# Reviewing a minibinder against a Flavobacterium RelE/ParE toxin

The site on this type II toxin-antitoxin RelE/ParE family toxin, from an unclassified Flavobacterium, mixes aromatic and aliphatic side chains with charged and polar ones across helices, strands and loops. A binder has to cover the nonpolar surface without stranding polar groups that would otherwise be satisfied by water.

Target sequence: MNYSLKILAVSKQDIKEIALWYGGKQSNLEKKFINAVKKEVSIIHKNPFLYQIRYDDVRIAFTATFPYSIHFTIYQTTIVIKAVYHTSRNSKIWVNQD

Starting design, a 67-residue minibinder: QENYLREPTFKELERMRKGFKEFVKDLRKEIKKEEDPKKREESRKFLKGMVRDSRRFLRENLERLKQ

Structure prediction before any mutation:
Amino acid sequence: MNYSLKILAVSKQDIKEIALWYGGKQSNLEKKFINAVKKEVSIIHKNPFLYQIRYDDVRIAFTATFPYSIHFTIYQTTIVIKAVYHTSRNSKIWVNQD
Amino acid sequence: QENYLREPTFKELERMRKGFKEFVKDLRKEIKKEEDPKKREESRKFLKGMVRDSRRFLRENLERLKQ
């Protein structure tokens, strides 16, 4: 099954901002964060139905090295990356926690 | 309000634990190569914080899943 992949503009911006925040803490972390997200998106792209629906029509994948979840849907033959959130139980504010 | 619905399963936590362990090993090696001692120390402190936060996250989620 060949699925196309779209990342919403707001999600791309969030990924960029998180990566820059990490890079400000240690220079190697910006690239490491981006690569962790890319790796997880690649796994989603290869087999999106391995992830069960968690709420509404949204599925969740967790990055292996950073505490972030990737929220996506499958619409027809398109995978849509809708959001990237910090997995902290009590925190949705990863950028403002400085 | 819905944060607990988005929390990882046992399988996801184990994958995160394994990935984070390898990540820490690699990052420590990179920090040792930092020639500026002030930047090296700041990086070590940040990494210590990441390790502490990851351990707390894993413990809290494992305790939650045992109930």
């Amino acid at each position: 099954m060949n699925y196309s992949l779209k990342i919403l503009a707001v999600s791309k911006q969030d990924i960029k901002e998180i990566a820059l925040w990490y890079g400000g803490k240690q220079s190697n972390l910006e690239k490491k964060f981006i690569n962790a997200v890319k790796k997880e998106v690649s796994i989603i792209h290869k087999n999106p139905f391995l992830y069960q629906i968690r709420y509404d029509d949204v599925r969740i994948a967790f990055t292996a090295t950073f505490p972030y979840s990737i929220h996506f849907t499958i619409y027809q033959t398109t995978i849509v990356i809708k959001a990237v959130y910090h997995t902290s139980r009590n925190s949705k504010i990863w950028v403002n926690q400085d | 309000q819905e944060n607990y619905l988005r929390e990882p399963t046992f399988k996801e936590l184990e994958r995160m634990r394994k990935g984070f362990k390898e990540f820490v090993k690699d990052l420590r090696k990179e920090i040792k190569k930092e020639e500026d001692p002030k930047k090296r120390e700041e990086s070590r402190k940040f990494l210590k914080g990441m390790v502490r936060d990851s351990r707390r996250f894993l413990r809290e989620n494992l305790e939650r899943l045992k109930q």

The binder meets the target through an N-terminal loop and two helices. All structures and binding effects here come from computation, not experiment. Each candidate is built from and compared with the reference, meaning the best design up to that point.

## The N-terminal loop and the contacts along both helices

The first candidate, N3E, replaces binder Asn3, a loop residue that rests against target Arg89. Predicted binding is essentially unchanged, and the reference stays. Glu3 finds no lasting partner despite being opposite in charge to the arginine, and binder Glu30 stops packing against target Asn28. The original loop contact probably contributes little.

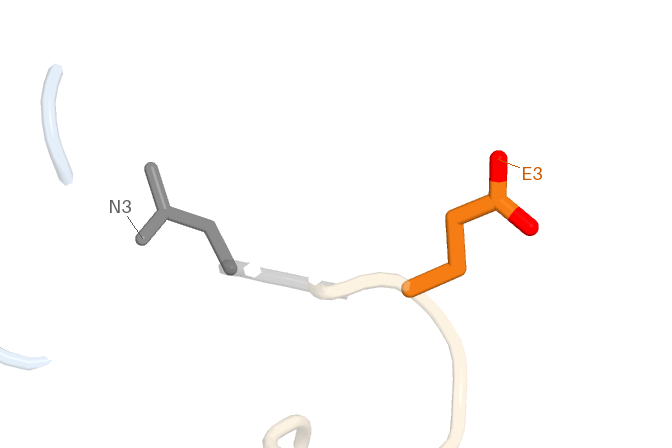
N3E, with the old binder overlaid on the new pose, the old side chain in gray and the new one in orange; target residues, blue in these close-ups, are too distant to appear. Here and below, any dashes link polar atoms that lie close in one sampled model; some don't hold up in repeat predictions, and the text doesn't count them.

E30N alters helix 1, where binder Glu30 lies against target Asn28, hydrogen-bonds to it and forms a salt bridge with Lys32. The result is a large predicted loss. The candidate cannot be placed reliably on the target, so its contacts are unknown. Asparagine is shorter, uncharged and a poorer helix former, any of which could matter.

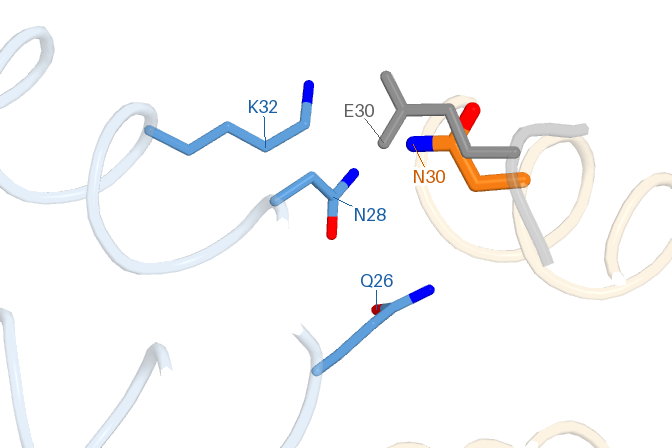
E30N beside target Gln26, Asn28 and Lys32.

On helix 2, F46W enlarges binder Phe46, which nestles among target Trp21, Tyr22, Lys25 and Leu29. This mutation is predicted to diminish binding sharply. No dependable pose emerges, and a plausible reading is that the larger indole fits poorly where a phenyl ring sat.

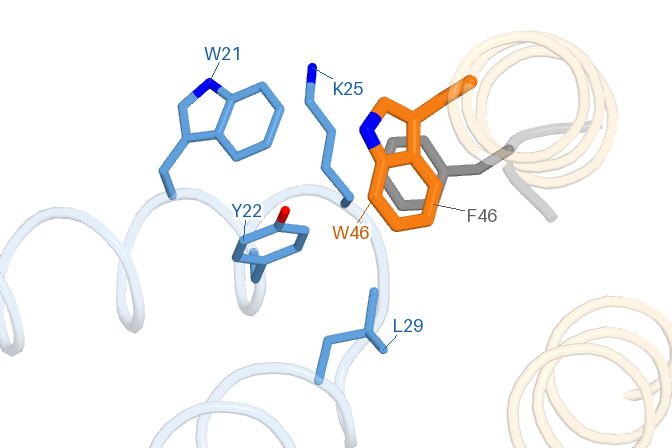
F46W with target Trp21, Tyr22, Lys25 and Leu29.

N3D/E12L changes the binder loop residue next to target Arg89, along with helix 1 Glu12, which pairs with target Arg54 and leans on Phe62. The pair underperforms badly in silico and leaves the binding mode uncertain. Since position 3 has already tolerated an acid, suspicion falls on leucine, which offers no polar group to this part of the target. Neither mutation is tested alone, however.

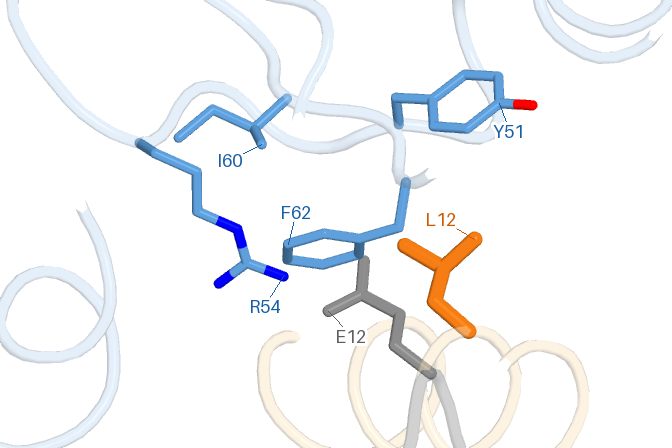
E12L near target Tyr51, Arg54, Ile60 and Phe62.

D26S concerns binder Asp26, a helix 1 residue that only grazes target Lys32. Serine brings a predicted loss. It brushes the same lysine just as lightly, so the contacts do not account for the difference.

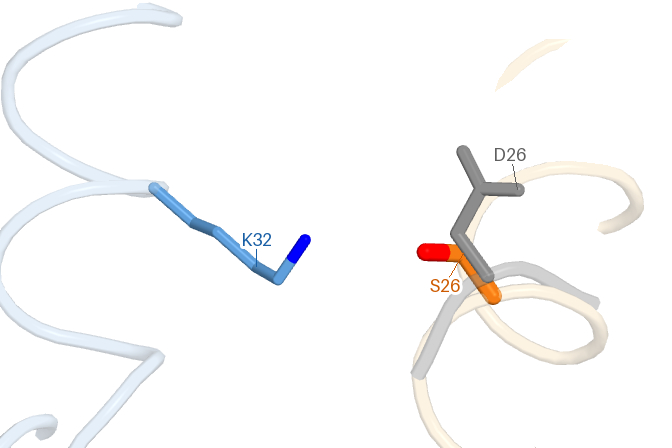
D26S next to target Lys32.

L27W/F57W puts tryptophan at binder Leu27 in helix 1, which touches target Leu29, and at Phe57 in helix 2, which touches target Thr87. Together the mutations are predicted to diminish binding. The pose is too uncertain to interpret. Extra bulk may be unwelcome at either position or both.

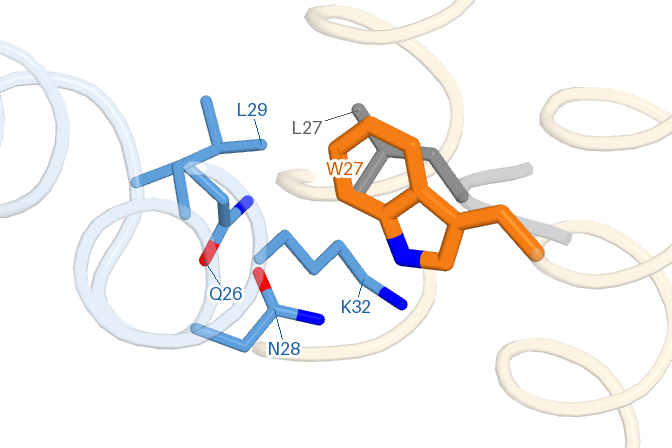
L27W with target Gln26, Asn28, Leu29 and Lys32.

E30Y/I31N/F46I replaces the binder's partner for target Asn28 and Lys32, the adjacent Ile31 that skims target Gln26, and the ring beside target Trp21 and Tyr22. The predicted loss is severe, with no trustworthy placement. Branched isoleucine may be a poor substitute for a flat ring, but positions 30 and 46 have each proved sensitive alone, so the cause cannot be assigned.

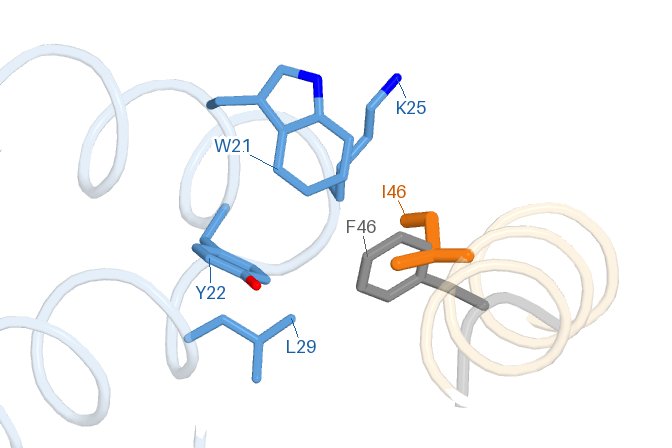
F46I among target Trp21, Tyr22, Lys25 and Leu29.

## Helix 2 and the polar edges of the site

D53E lengthens binder Asp53, a helix 2 residue with no persistent target contact. The candidate outperforms the reference in silico and replaces it. Glu53 makes no stable contact either, so the interface offers no explanation. Glutamate generally suits helices better than aspartate and might steady helix 2.

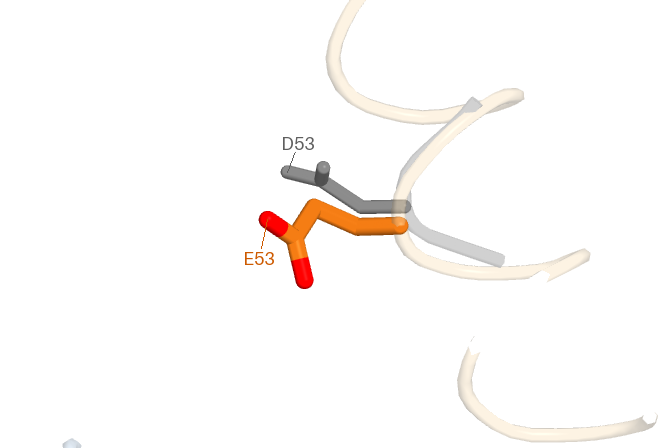
D53E, with no target residue near enough to draw.

E12Q/L27Q introduces glutamine at two helix 1 positions. Binder Glu12 contacts target Arg54 and Phe62, while Leu27 lies against target Gln26 and Leu29 in the current reference. The pair is predicted to boost binding, and both mutations are carried forward.

Gln12 gives up the salt bridge, stays on Phe62 and hydrogen-bonds to the backbone of target Ile60. Gln27 hydrogen-bonds to target Gln26 and Asn28 and rests against Lys32, while binder Glu30 loses its contacts with Asn28 and Lys32. An amide can both donate and accept hydrogen bonds, which plausibly suits both locations, although the two contributions cannot be separated. Neither salt bridge appears indispensable in this setting.

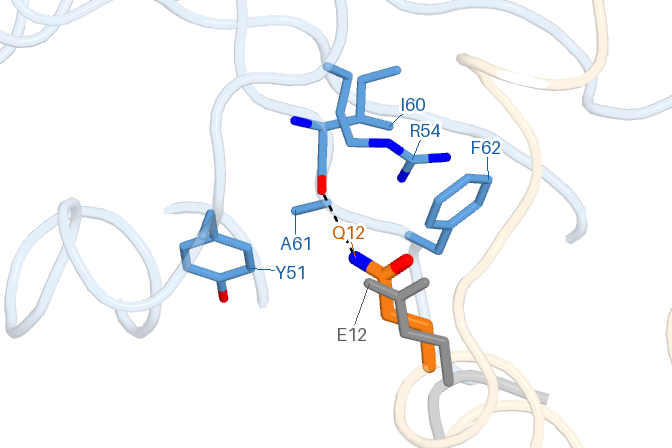
E12Q with target Tyr51, Arg54, Ile60, Ala61 and Phe62.

R15V/I31E also falls in helix 1. Binder Arg15 forms a salt bridge with target Glu40 and lies across Ala64, whereas Ile31 has only a glancing contact with target Gln26. A large predicted loss follows. Val15 still touches Ala64 but cannot pair with Glu40, and Glu31 has no lasting partner. The missing charge pair is the likelier cause, though the mutation at 31 may contribute.

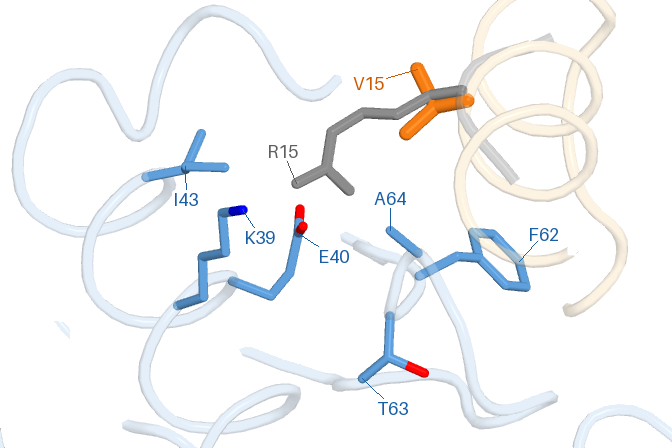
R15V near target Lys39, Glu40, Ile43, Phe62, Thr63 and Ala64.

F46E substitutes an acid for the binder ring held by target Trp21, Tyr22, Lys25 and Leu29. In silico, it underperforms by a wide margin and yields no reliable pose. Although Lys25 is close by, the surroundings are largely nonpolar, and a carboxylate would probably shed water there with little in return.

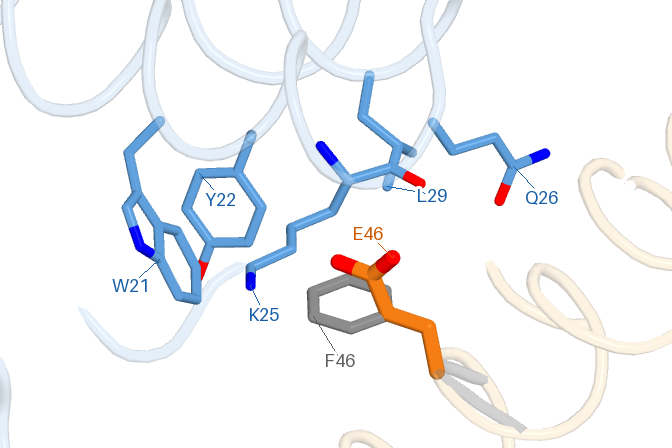
F46E overlaid on the earlier design's pose, with target Trp21, Tyr22, Lys25, Gln26 and Leu29.

S54H changes binder Ser54 in helix 2, which has no regular contact with the target. It gives a predicted gain and becomes part of the reference. His54 does not engage the target steadily either, leaving the improvement unexplained by contacts.

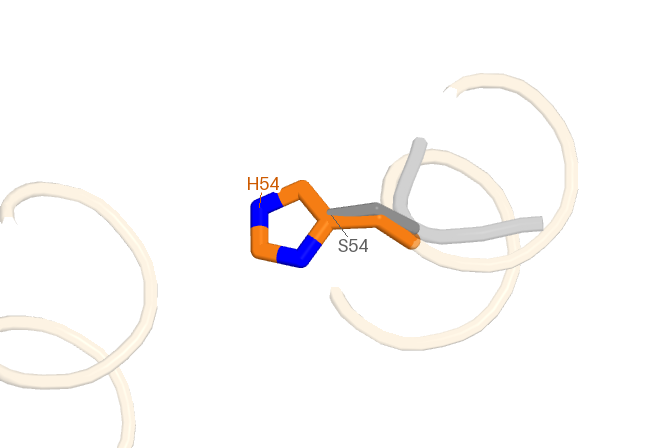
S54H, with no target residue within drawing range.

## The aromatic positions and their neighbors

L5T/F23R/F46W spans the loop and both helices. Binder Leu5 hydrogen-bonds through its backbone to target Arg54, Phe23 in helix 1 covers target Leu29, Lys32, Thr65 and Phe66, and Phe46 occupies its patch by target Trp21. The combination is predicted to diminish binding greatly.

Thr5 preserves the backbone bond, and Trp46 retains the phenylalanine's neighbors. Arg23 still reaches Thr65 and Phe66 but leaves Leu29 and puts a positive charge beside Lys32. Binder Gln27 no longer packs on target Lys32, nor binder Met50 on target Phe66, although binder Arg15 gains a hydrogen bond to the backbone of target Phe62. Charge repulsion may contribute, but F46W has already caused a large predicted loss alone.

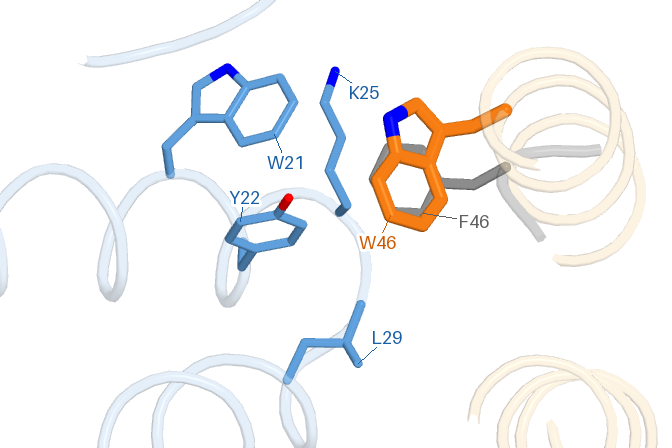
F46W against target Trp21, Tyr22, Lys25 and Leu29.

Y4H/R15W/F57L mutates binder Tyr4, a loop residue without a settled contact, together with Arg15, by target Glu40 and Ala64, and Phe57, on target Thr87. This candidate carries a heavy predicted loss.

The binder shifts position. His4 meets target Ile43, Trp15 touches Ala64 without the salt bridge, and Leu57 scarcely reaches Thr87. Binder Phe20 gains contact with target Thr65, but binder Arg6 leaves target Ile60, and the hydrogen bonds from binder Glu7 to target Arg54 and from binder Gln12 to target Ile60 disappear. The new packing seems a poor trade for those polar anchors, though no single mutation can be blamed.

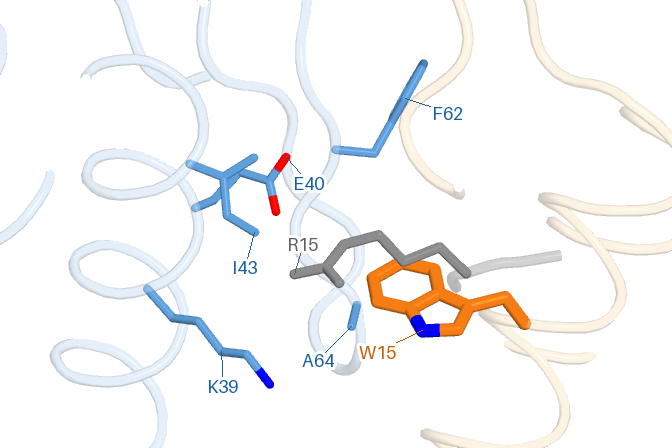
R15W beside target Lys39, Glu40, Ile43, Phe62 and Ala64.

F10Y adds a hydroxyl to binder Phe10, a helix 1 residue that does not consistently touch the target. Predicted binding holds about level, so the reference keeps phenylalanine. Tyr10 also lacks a steady partner, which probably explains the indifference.

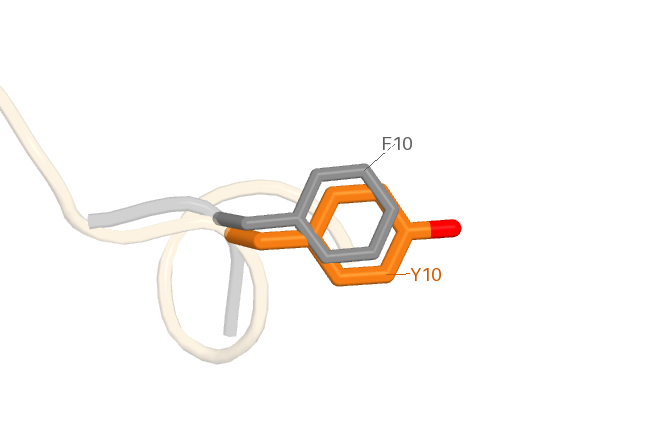
F10Y, with no target residue close enough to show.

D26K/K33E/F57Y reverses two charges in helix 1 and modifies a ring in helix 2. Binder Asp26 lightly touches target Lys32, Lys33 has no lasting contact, and Phe57 sits on target Thr87. The candidate outperforms the reference in silico, and all three mutations are retained.

Neither Lys26 nor Glu33 holds a target contact, while Tyr57 stays on Thr87. Binder Gln27 loses its packing on target Leu29 but gains a hydrogen bond to Lys32, and binder Glu30 recovers its hydrogen bond to target Asn28 and salt bridge with Lys32. The charge reversals may help indirectly by arranging these neighbors, but their effect is not isolated from the tyrosine's.

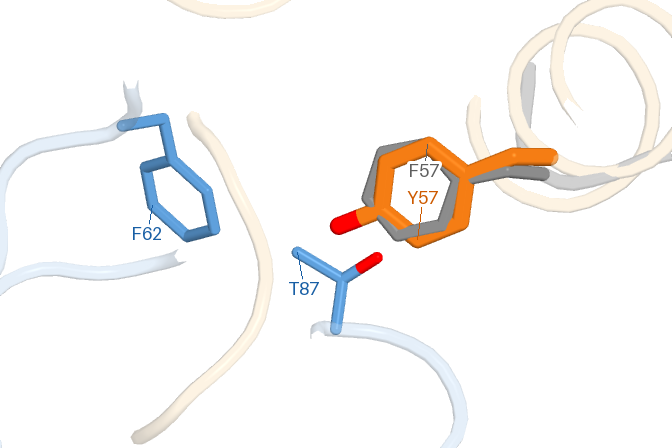
F57Y with target Phe62 and Thr87.

F46W is then applied alone to the updated reference, where binder Phe46 still contacts target Trp21, Tyr22, Lys25 and Leu29. It is predicted to diminish binding steeply. Trp46 keeps only Leu29. Binder Ser43 switches from packing on target Gln26 to hydrogen-bonding with it, binder Arg15 leaves target Ala64, and binder Gln27 loses its bond to target Asn28. Tryptophan fares poorly in every background tried, even when it keeps the original neighbors, which suggests that this patch matches the size and shape of phenylalanine.

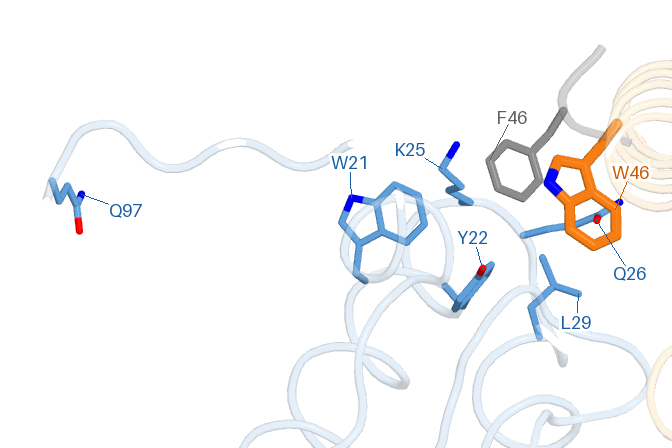
F46W with target Trp21, Tyr22, Lys25, Gln26, Leu29 and Gln97.

## The interface as a whole

The best design carries E12Q/D26K/L27Q/K33E/D53E/S54H/F57Y. It far outperforms the starting design in silico, and its interface is predicted with confidence.

Final sequence: QENYLREPTFKQLERMRKGFKEFVKKQRKEIKEEEDPKKREESRKFLKGMVREHRRYLRENLERLKQ

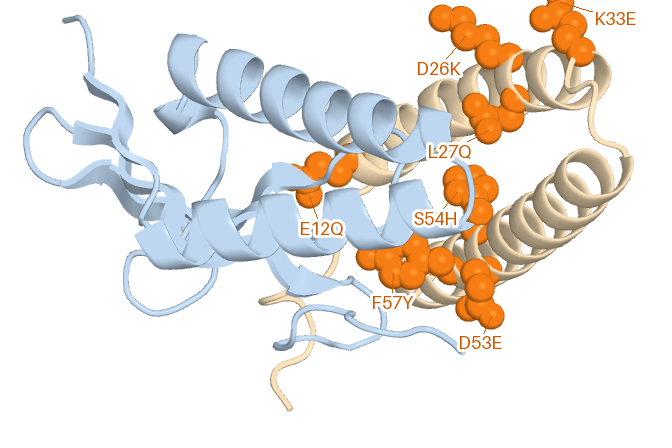
The final complex, with the target in pale blue, the binder in pale orange and side chains that differ from the start as orange spheres.

The predictions most clearly favor phenylalanine at binder position 46, against target Trp21, Tyr22, Lys25 and Leu29. Tryptophan and glutamate each cause large predicted losses there, and isoleucine does so in combination. Binder Phe23 and Met50 extend the nonpolar contact to target Phe66, while Pro8 and Met16 cover target Phe62. An aromatic residue at binder position 57 maintains contact with target Thr87, with tyrosine in the best design.

Around this core, the predictions favor long polar side chains on the binder: Gln12 for the backbone of target Ile60, Arg15 for Glu40, Gln27 for Gln26, Asn28 and Lys32, and Glu30 for Asn28 and Lys32. The binder loop holds target Arg54 through backbone hydrogen bonds at positions 5 and 7. Binder Glu53 and His54 each bring a predicted gain without steady contact, so positions off the interface also deserve attention.

The predictions argue against asparagine at binder position 30 and serine at 26. On weaker evidence from combined mutations, they also disfavor nonpolar residues at 12 or 15 and a positive charge at 23, beside target Lys32.